# Side-chain swaps in a minibinder against a cupin domain

A loop tryptophan, grouped with a proline and two phenylalanines, marks the binding site on this target, a cupin type-2 domain-containing protein. The binder is a 63-residue helical miniprotein that meets the site mainly through its third helix and C-terminus. All structures, and all verdicts on whether a swap strengthens, weakens or maintains binding, are computed rather than measured.

Target sequence: MTVPRKINLVQAATDTIKAVWQPHIAGDINDSQVKIAKFGEVFDWHAHANEDEGFLVLQGRIAIDFRDGVVELGEGEFLVVPKSVEHRPRALTHEPIVLMVEPSTTINTGTATSSTRTVTELNRL

Starting binder: GYDDLSPEAKAEFERVMKSGDNFEEKLAYYENRIEELEAQGLEEEAETVEAQFQVYLAMMKAF

Predicted complex (target, then binder):
């Protein structure tokens, strides 16, 4: 390996990410991944039973809805959503660029239900 | 991932994402659609829908 290459995350997202809500891997750090995405108007309510998740806004503004309130994040602002906490991310500006940090997971193929199903991996920057 | 979906698969995926269905309803849609296609022997079509399902699951994990 030669010297590691840097990524301008905002530029890379602008040039590479073609649709909202499509996470791309920016890099791996031990057992965690740094992912980047453009947010759309509103995502589904959900929770991550076993994973904390960090959100850092790189461009624009977002809100993260919780059952008990709303947290808005602008550029440079950061929030950890703890495991098991139900939340609903949404854009407050056009296609904000957001970095997420969370544990890596192996995508299961549903092998107990289908041996022929394709394993889908996230795109990398 | 999403970029690997055919144009037809992307269009179907986007329709499901914009349907207004909640998480449980979207899971049920994908599971039922895959079962229907497999029961009809349409394995290649089922794999296409499975690829869409995996994109949705990856989204649910990432956000």
């Amino acid at each position: 390996m030669t010297v590691p290459r840097k990524i301008n995350l905002v530029q890379a997202a602008t040039d590479t990410i073609k649709a909202v809500w499509q996470p791309h891997i920016a890099g791996d750090i031990n057992d965690s991944q740094v992912k980047i995405a453009k947010f759309g108007e509103v995502f589904d309510w959900h929770a991550h039973a076993n994973e904390d998740e960090g959100f850092l806004v790189l461009q624009g503004r977002i809100a993260i809805d919780f059952r008990d309130g709303v947290v808005e994040l602008g550029e440079g602002e950061f929030l950890v959503v703890p495991k098991s906490v139900e939340h609903r991310p949404r854009a407050l500006t056009h296609e904000p660029i957001v970095l997420m940090v969370e544990p890596s997971t192996t995508i299961n193929t549903g092998t107990a239900t289908s041996s022929t199903r394709t394993v889908t991996e996230l795109n990398r920057l | 991932g999403y970029d690997d979906l055919s144009p037809e698969a992307k269009a179907e995926f986007e329709r499901v994402m914009k349907s207004g269905d909640n998480f449980e309803e979207k899971l049920a849609y994908y599971e039922n659609r895959i079962e229907e296609l497999e029961a009809q022997g349409l394995e290649e079509e089922a794999e296409t829908v499975e690829a869409q399902f995996q994109v949705y699951l990856a989204m649910m994990k990432a956000f």

Each mutant is built on and compared with the baseline, the best design up to that point. Swaps are always in the binder.

## 1. Met60→Leu

Met60, in helix 3, lies against the target's Phe43 and His46. With leucine in its place, predicted affinity rises, and the swap is kept. Leu60 touches the same pair, while the binder's Phe23 now reaches His46 and its Tyr56 reaches Phe43. The shorter, branched side chain may let these neighbours settle closer.

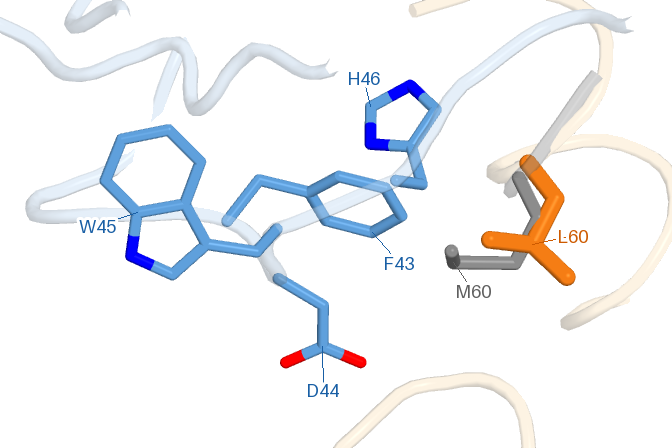
Met60→Leu beside target Phe43 and His46, with the old side chain gray, the new one orange and target residues blue. Dashes in these pictures mark polar contacts in a single prediction; the text goes by what most predictions agree on, which may be fewer bonds.

## 2. Gln54→His

Histidine replaces Gln54, a helix 3 residue that grazes the target's Thr118 and Val119. The mutant ranks about level with the baseline and is set aside. His54 rests on Val119, a contact that apparently offers no net advantage over glutamine.

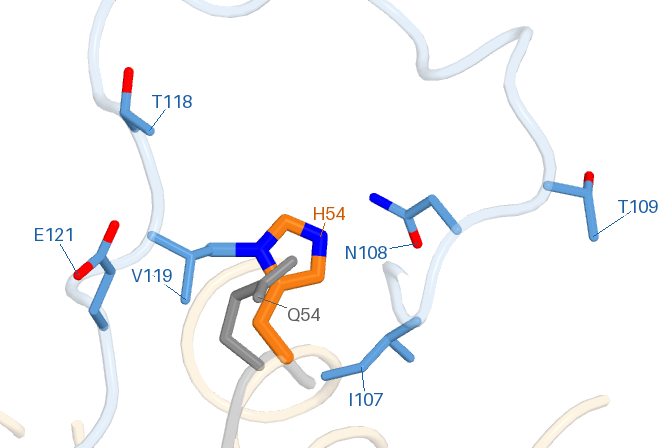
Gln54→His near target Thr118, Val119 and Glu121.

## 3. Ala58→Gln

Ala58, on helix 3, contacts the target's Leu122. The glutamine mutant outperforms the baseline in silico and succeeds it. Gln58 retains that contact and hydrogen-bonds to the target's Thr120 side chain and the backbone of Thr120 and Glu121. Binder Leu57 also gains contact with target Val119. The longer amide probably helps by reaching polar loop groups that a methyl group cannot engage.

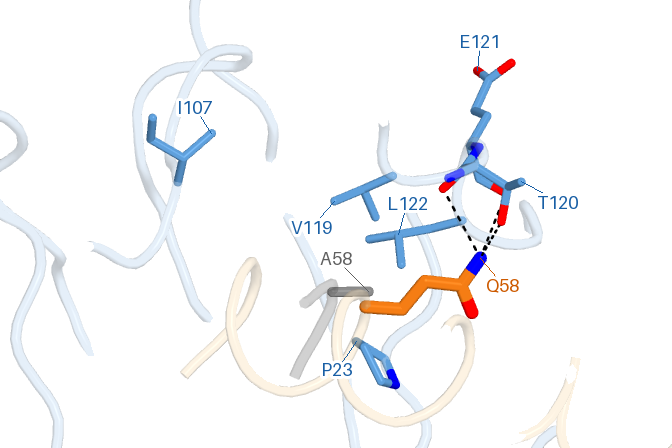
Ala58→Gln alongside target Thr120, Glu121 and Leu122.

## 4. Phe53→Tyr and Met59→Gln

Two helix 3 residues change: Phe53, which leans on target Arg117, and Met59, which sits against target Trp21 and Phe43. Together the swaps are predicted to stabilize the complex, and both carry forward. Tyr53 has no consistent target contact in this model. Gln59 keeps both aromatic partners and adds a hydrogen bond to the Trp21 backbone. That bond is a plausible source of the gain, although neither swap is tested alone.

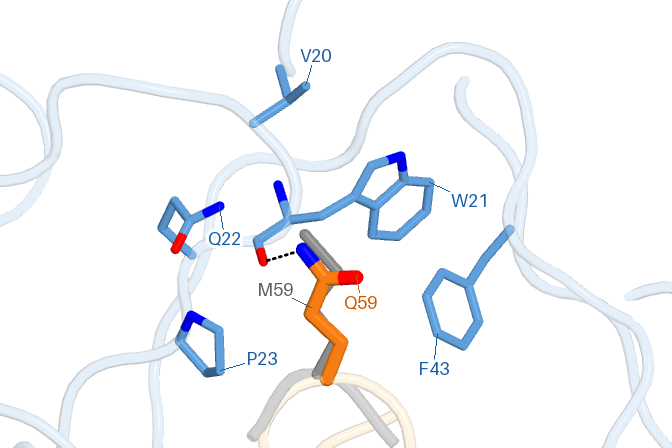
Met59→Gln with target Trp21, Pro23 and Phe43.

## 5. Asp3→Gln

Asp3, in the binder's N-terminal loop, only brushes the target's Lys18. Glutamine leaves predicted affinity essentially unchanged, so aspartate stays. Gln3 lies more fully against Lys18, but the added contact may merely offset the loss of a negative charge near the lysine.

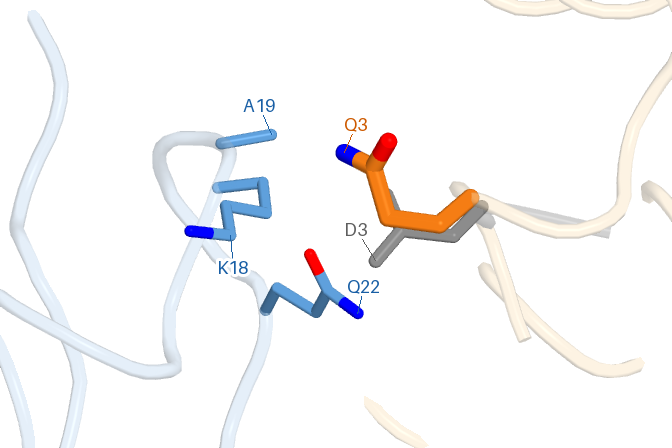
Asp3→Gln near target Lys18, Ala19 and Gln22.

## 6. Tyr56→Trp and Phe63→Val

Tyr56, in helix 3, touches target Phe43 and hydrogen-bonds to Asp44. The C-terminal Phe63 occupies a target pocket formed by Trp21, Pro23, Ala37, Phe39, Phe43 and Met100, with backbone hydrogen bonds to His46 and His87. When they become tryptophan and valine, predicted affinity falls sharply, and the mutant is dropped. Its placement on the target is too uncertain to assign contacts. Valine could underfill the pocket, tryptophan could crowd its surroundings, or both.

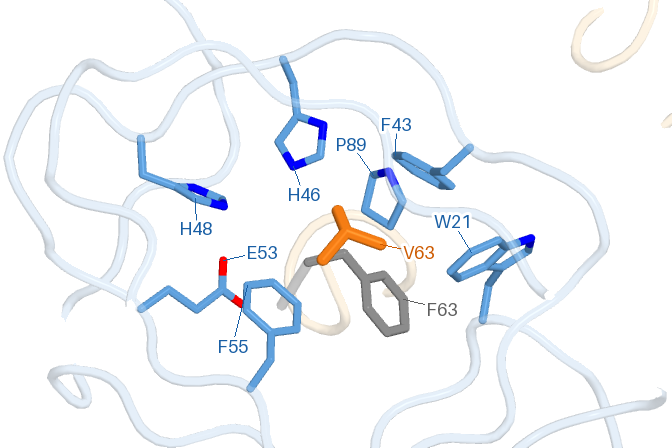
Phe63→Val with target Trp21, Phe43, His46 and Phe55.

## 7. Ile34→Val

Ile34, in helix 2, makes no persistent target contact in the baseline. Shortening it to valine is predicted to neither improve nor impair binding, and isoleucine remains. Val34 does touch the target's Arg117, but the two similar side chains seem to serve equally well here.

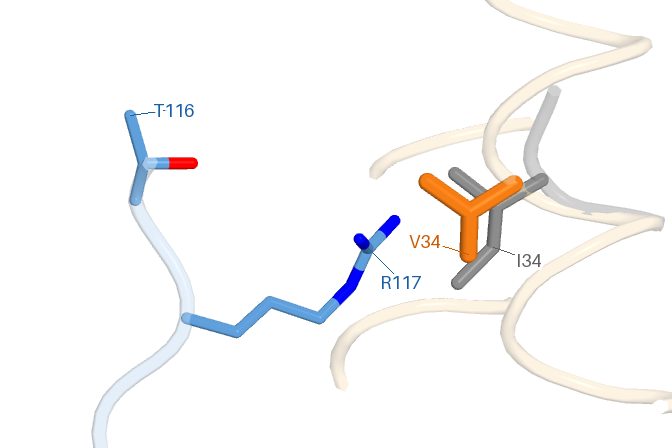
Ile34→Val near target Thr116 and Arg117.

## 8. Asp21→Arg and Phe23→Val

The binder's loop residue Asp21 skims target Asp44, and its Phe23, in helix 2, rests on target His46. With arginine and valine at these positions, the mutant ranks higher and becomes the baseline. Arg21 still has only marginal contact with Asp44, Val23 now lies against Asp44, and binder Tyr56 loses contact with target Phe43. Replacing a negative charge with a positive one near Asp44 may help, but the contacts do not reveal which swap matters.

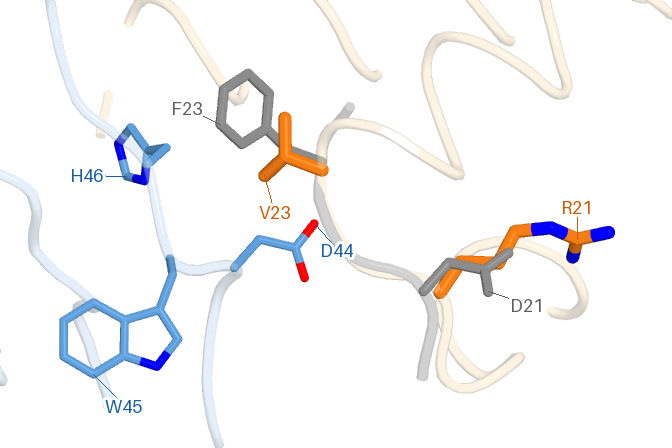
Phe23→Val and Asp21→Arg beside target Asp44, Trp45 and His46.

## 9. Phe63→Ala

Alanine alone now replaces Phe63, whose ring sits in the target's hydrophobic pocket. The swap is predicted to impair binding severely and is rejected. Ala63 keeps the backbone hydrogen bonds and touches target Trp21, Phe43 and Pro89, but does not reach Pro23, Ala37, Phe39 or Met100. Elsewhere in the binder, Tyr2 loses its contacts and Gln59 its hydrogen bond, and new contacts from Tyr53, Gln54 and Tyr56 fail to compensate. The ring appears both to fill the pocket and to help position the binder.

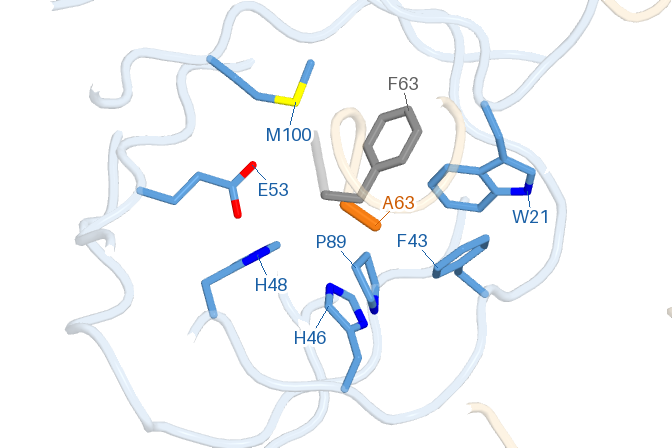
Phe63→Ala among target Trp21, Phe43, Pro89 and Met100.

## 10. Tyr53→Gln

In the current baseline, Tyr53 of helix 3 lies against target Arg117. The glutamine mutant performs comparably in silico and is not adopted. Gln53 hydrogen-bonds to Arg117, and binder Gln54 gains contact with target Thr120. The arginine seems to accept either an aromatic face or a polar partner.

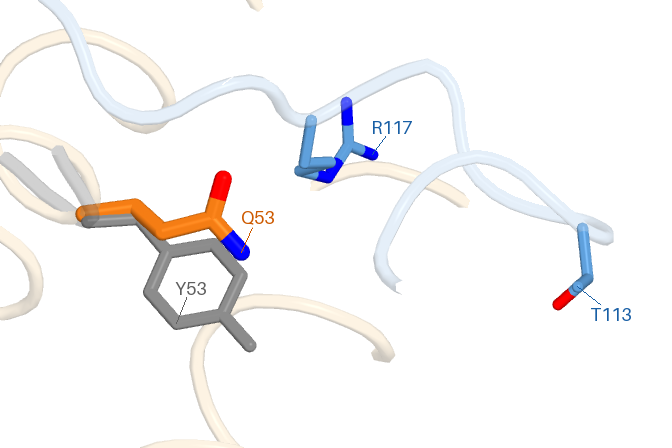
Tyr53→Gln near target Thr113 and Arg117.

## 11. Tyr2→Leu and Ala62→Leu

Leucine replaces both Tyr2, a loop residue covering target Ala19 and Gln22, and Ala62, which meets target Pro23 from the end of helix 3. This mutant ranks far lower, so neither swap is kept. Leu2 scarcely reaches the tyrosine's partners, while Leu62 keeps Pro23 and extends to target Lys35, Glu102 and Leu122. The cost may come from lost aromatic packing, from pushing a larger nonpolar group against charged residues, or from both.

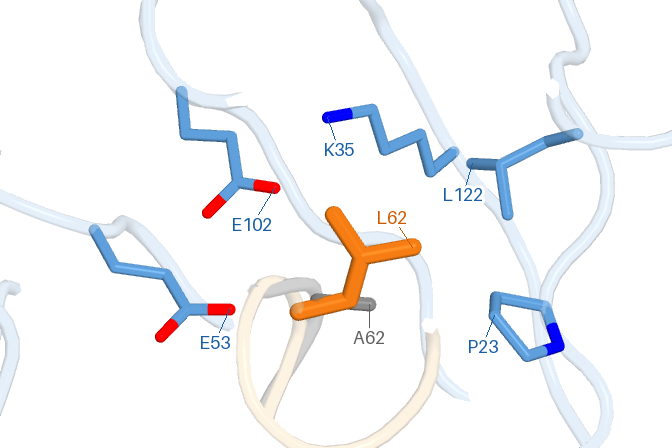
Ala62→Leu with target Pro23, Lys35, Glu102 and Leu122.

## 12. Arg21→Leu and Tyr53→Phe

This mutant removes the charge of Arg21, at the fringe of target Asp44, and the hydroxyl of Tyr53, next to target Arg117. Predicted affinity holds roughly steady, and the baseline stands. Both new residues keep the contacts of the old ones. Unless the effects cancel, neither that positive charge nor the hydroxyl seems important.

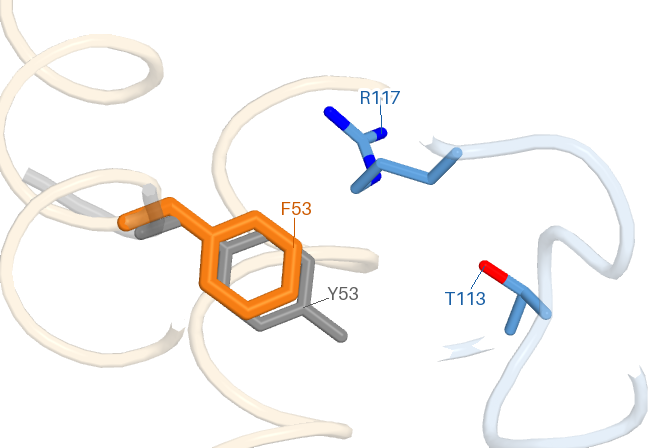
Tyr53→Phe beside target Thr113 and Arg117.

## 13. Glu31→Asp and Tyr53→Phe

Both swaps involve partners of target Arg117: Glu31 forms a salt bridge to it from helix 2, and Tyr53 rests against it. The mutant ranks about the same and is not carried forward. Phe53 preserves the packing, but the shorter Asp31 gives up the bridge and only grazes target Ser114 and Arg117. That bridge probably contributes little, as is common where water competes for charged groups.

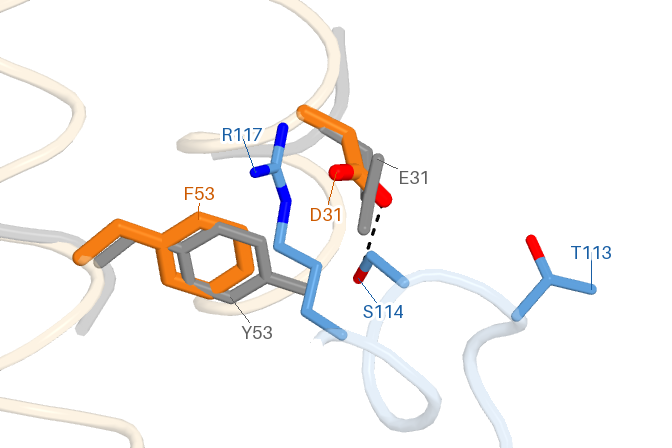
Glu31→Asp and Tyr53→Phe near target Thr113, Ser114 and Arg117.

## 14. Val23→Asn and Phe63→Leu

Val23, which contacts target Asp44, becomes asparagine, and the pocket residue Phe63 becomes leucine. The pair is predicted to destabilize the complex greatly and is discarded. Asn23 makes only glancing contact with target Asp44, Trp45 and His46. Leu63 keeps the backbone hydrogen bonds and touches target Trp21, Phe39 and Phe43, but misses Pro23, Ala37 and Met100. An underfilled pocket would agree with the alanine result, though Asn23 may share the blame.

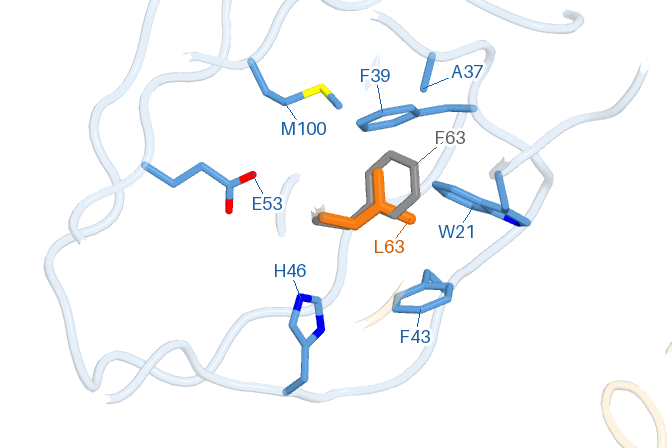
Phe63→Leu among target Trp21, Ala37, Phe39, Phe43 and Met100.

## 15. Lys26→Tyr and Gln58→Tyr

Tyrosines replace Lys26, the helix 2 salt-bridge partner of target Asp44, and Gln58, which hydrogen-bonds to target Thr120 and touches Leu122. In silico, the mutant underperforms by a wide margin, leaving the baseline in place. No reliable binding arrangement emerges. Exchanging two polar links for bulky rings could explain this, but their separate effects are unknown.

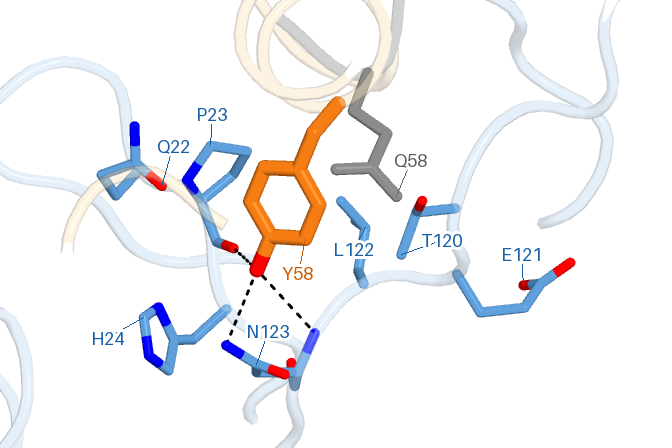
Gln58→Tyr with target Pro23, Thr120, Glu121 and Leu122.

## 16. Asp3→Glu and Gln59→Phe

Asp3 lightly touches target Lys18, while Gln59 contacts target Trp21 and Phe43 and bonds to the Trp21 backbone. With glutamate and phenylalanine in their places, predicted affinity falls steeply, and both swaps are abandoned. Glu3 lies against target Lys18 and Gln22, hydrogen-bonding to the latter, and binder Lys61 gains a bond to the backbone of target Thr105. Phe59 touches Trp21, Pro23 and Phe43 but cannot make glutamine's hydrogen bond. That loss or the ring's bulk may outweigh the added contacts, although Glu3 cannot be ruled out.

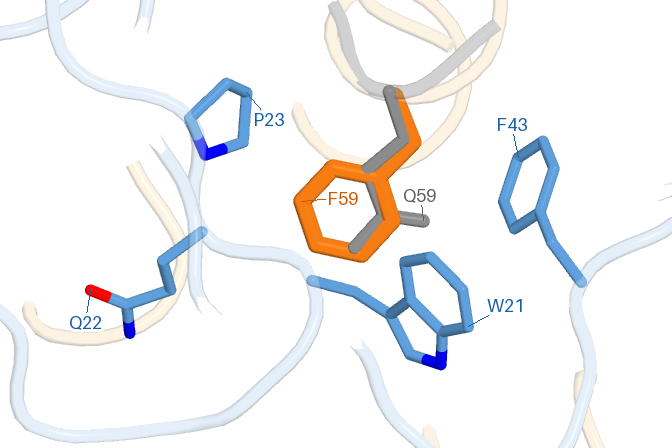
Gln59→Phe beside target Trp21, Gln22, Pro23 and Phe43.

## The resulting design and the target's preferences

The best design overall is mutant 8, which ranks far higher than the start. It carries Asp21→Arg, Phe23→Val, Phe53→Tyr, Ala58→Gln, Met59→Gln and Met60→Leu.

Final binder: GYDDLSPEAKAEFERVMKSGRNVEEKLAYYENRIEELEAQGLEEEAETVEAQYQVYLQQLKAF

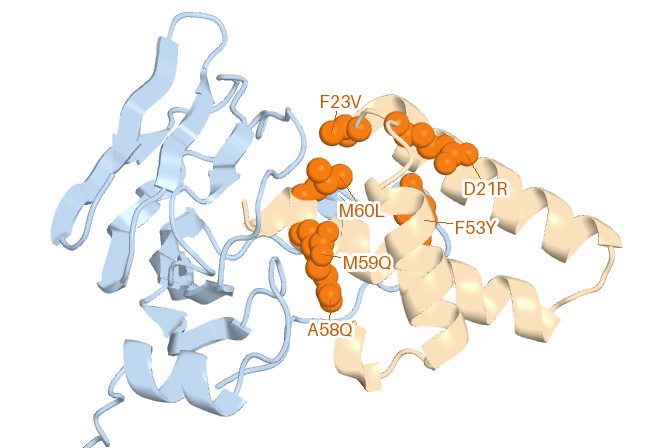
The final complex, with the target pale blue, the binder pale orange and side chains that differ from the start as orange spheres.

Above all, the predictions favor phenylalanine at binder position 63, filling the target pocket lined by Trp21, Phe39, Phe43 and Met100. Along helix 3, they favor leucine at 60 against target Phe43 and His46, and glutamine at 58 bonding to the target's Thr120 loop. Glutamine at 59 offers a similar backbone hydrogen bond, though its support comes from paired swaps. Binder positions 21, 31, 34, 53 and 54 appear tolerant of the alternatives tried.

The clearest thing to avoid is a smaller side chain at 63. Less certainly, because these swaps come in pairs, the predictions favor keeping the binder's aromatic Tyr2 and its Lys26 salt bridge, and avoiding extra bulk at 56, 58, 59 and 62, even where a larger side chain would touch more of the target.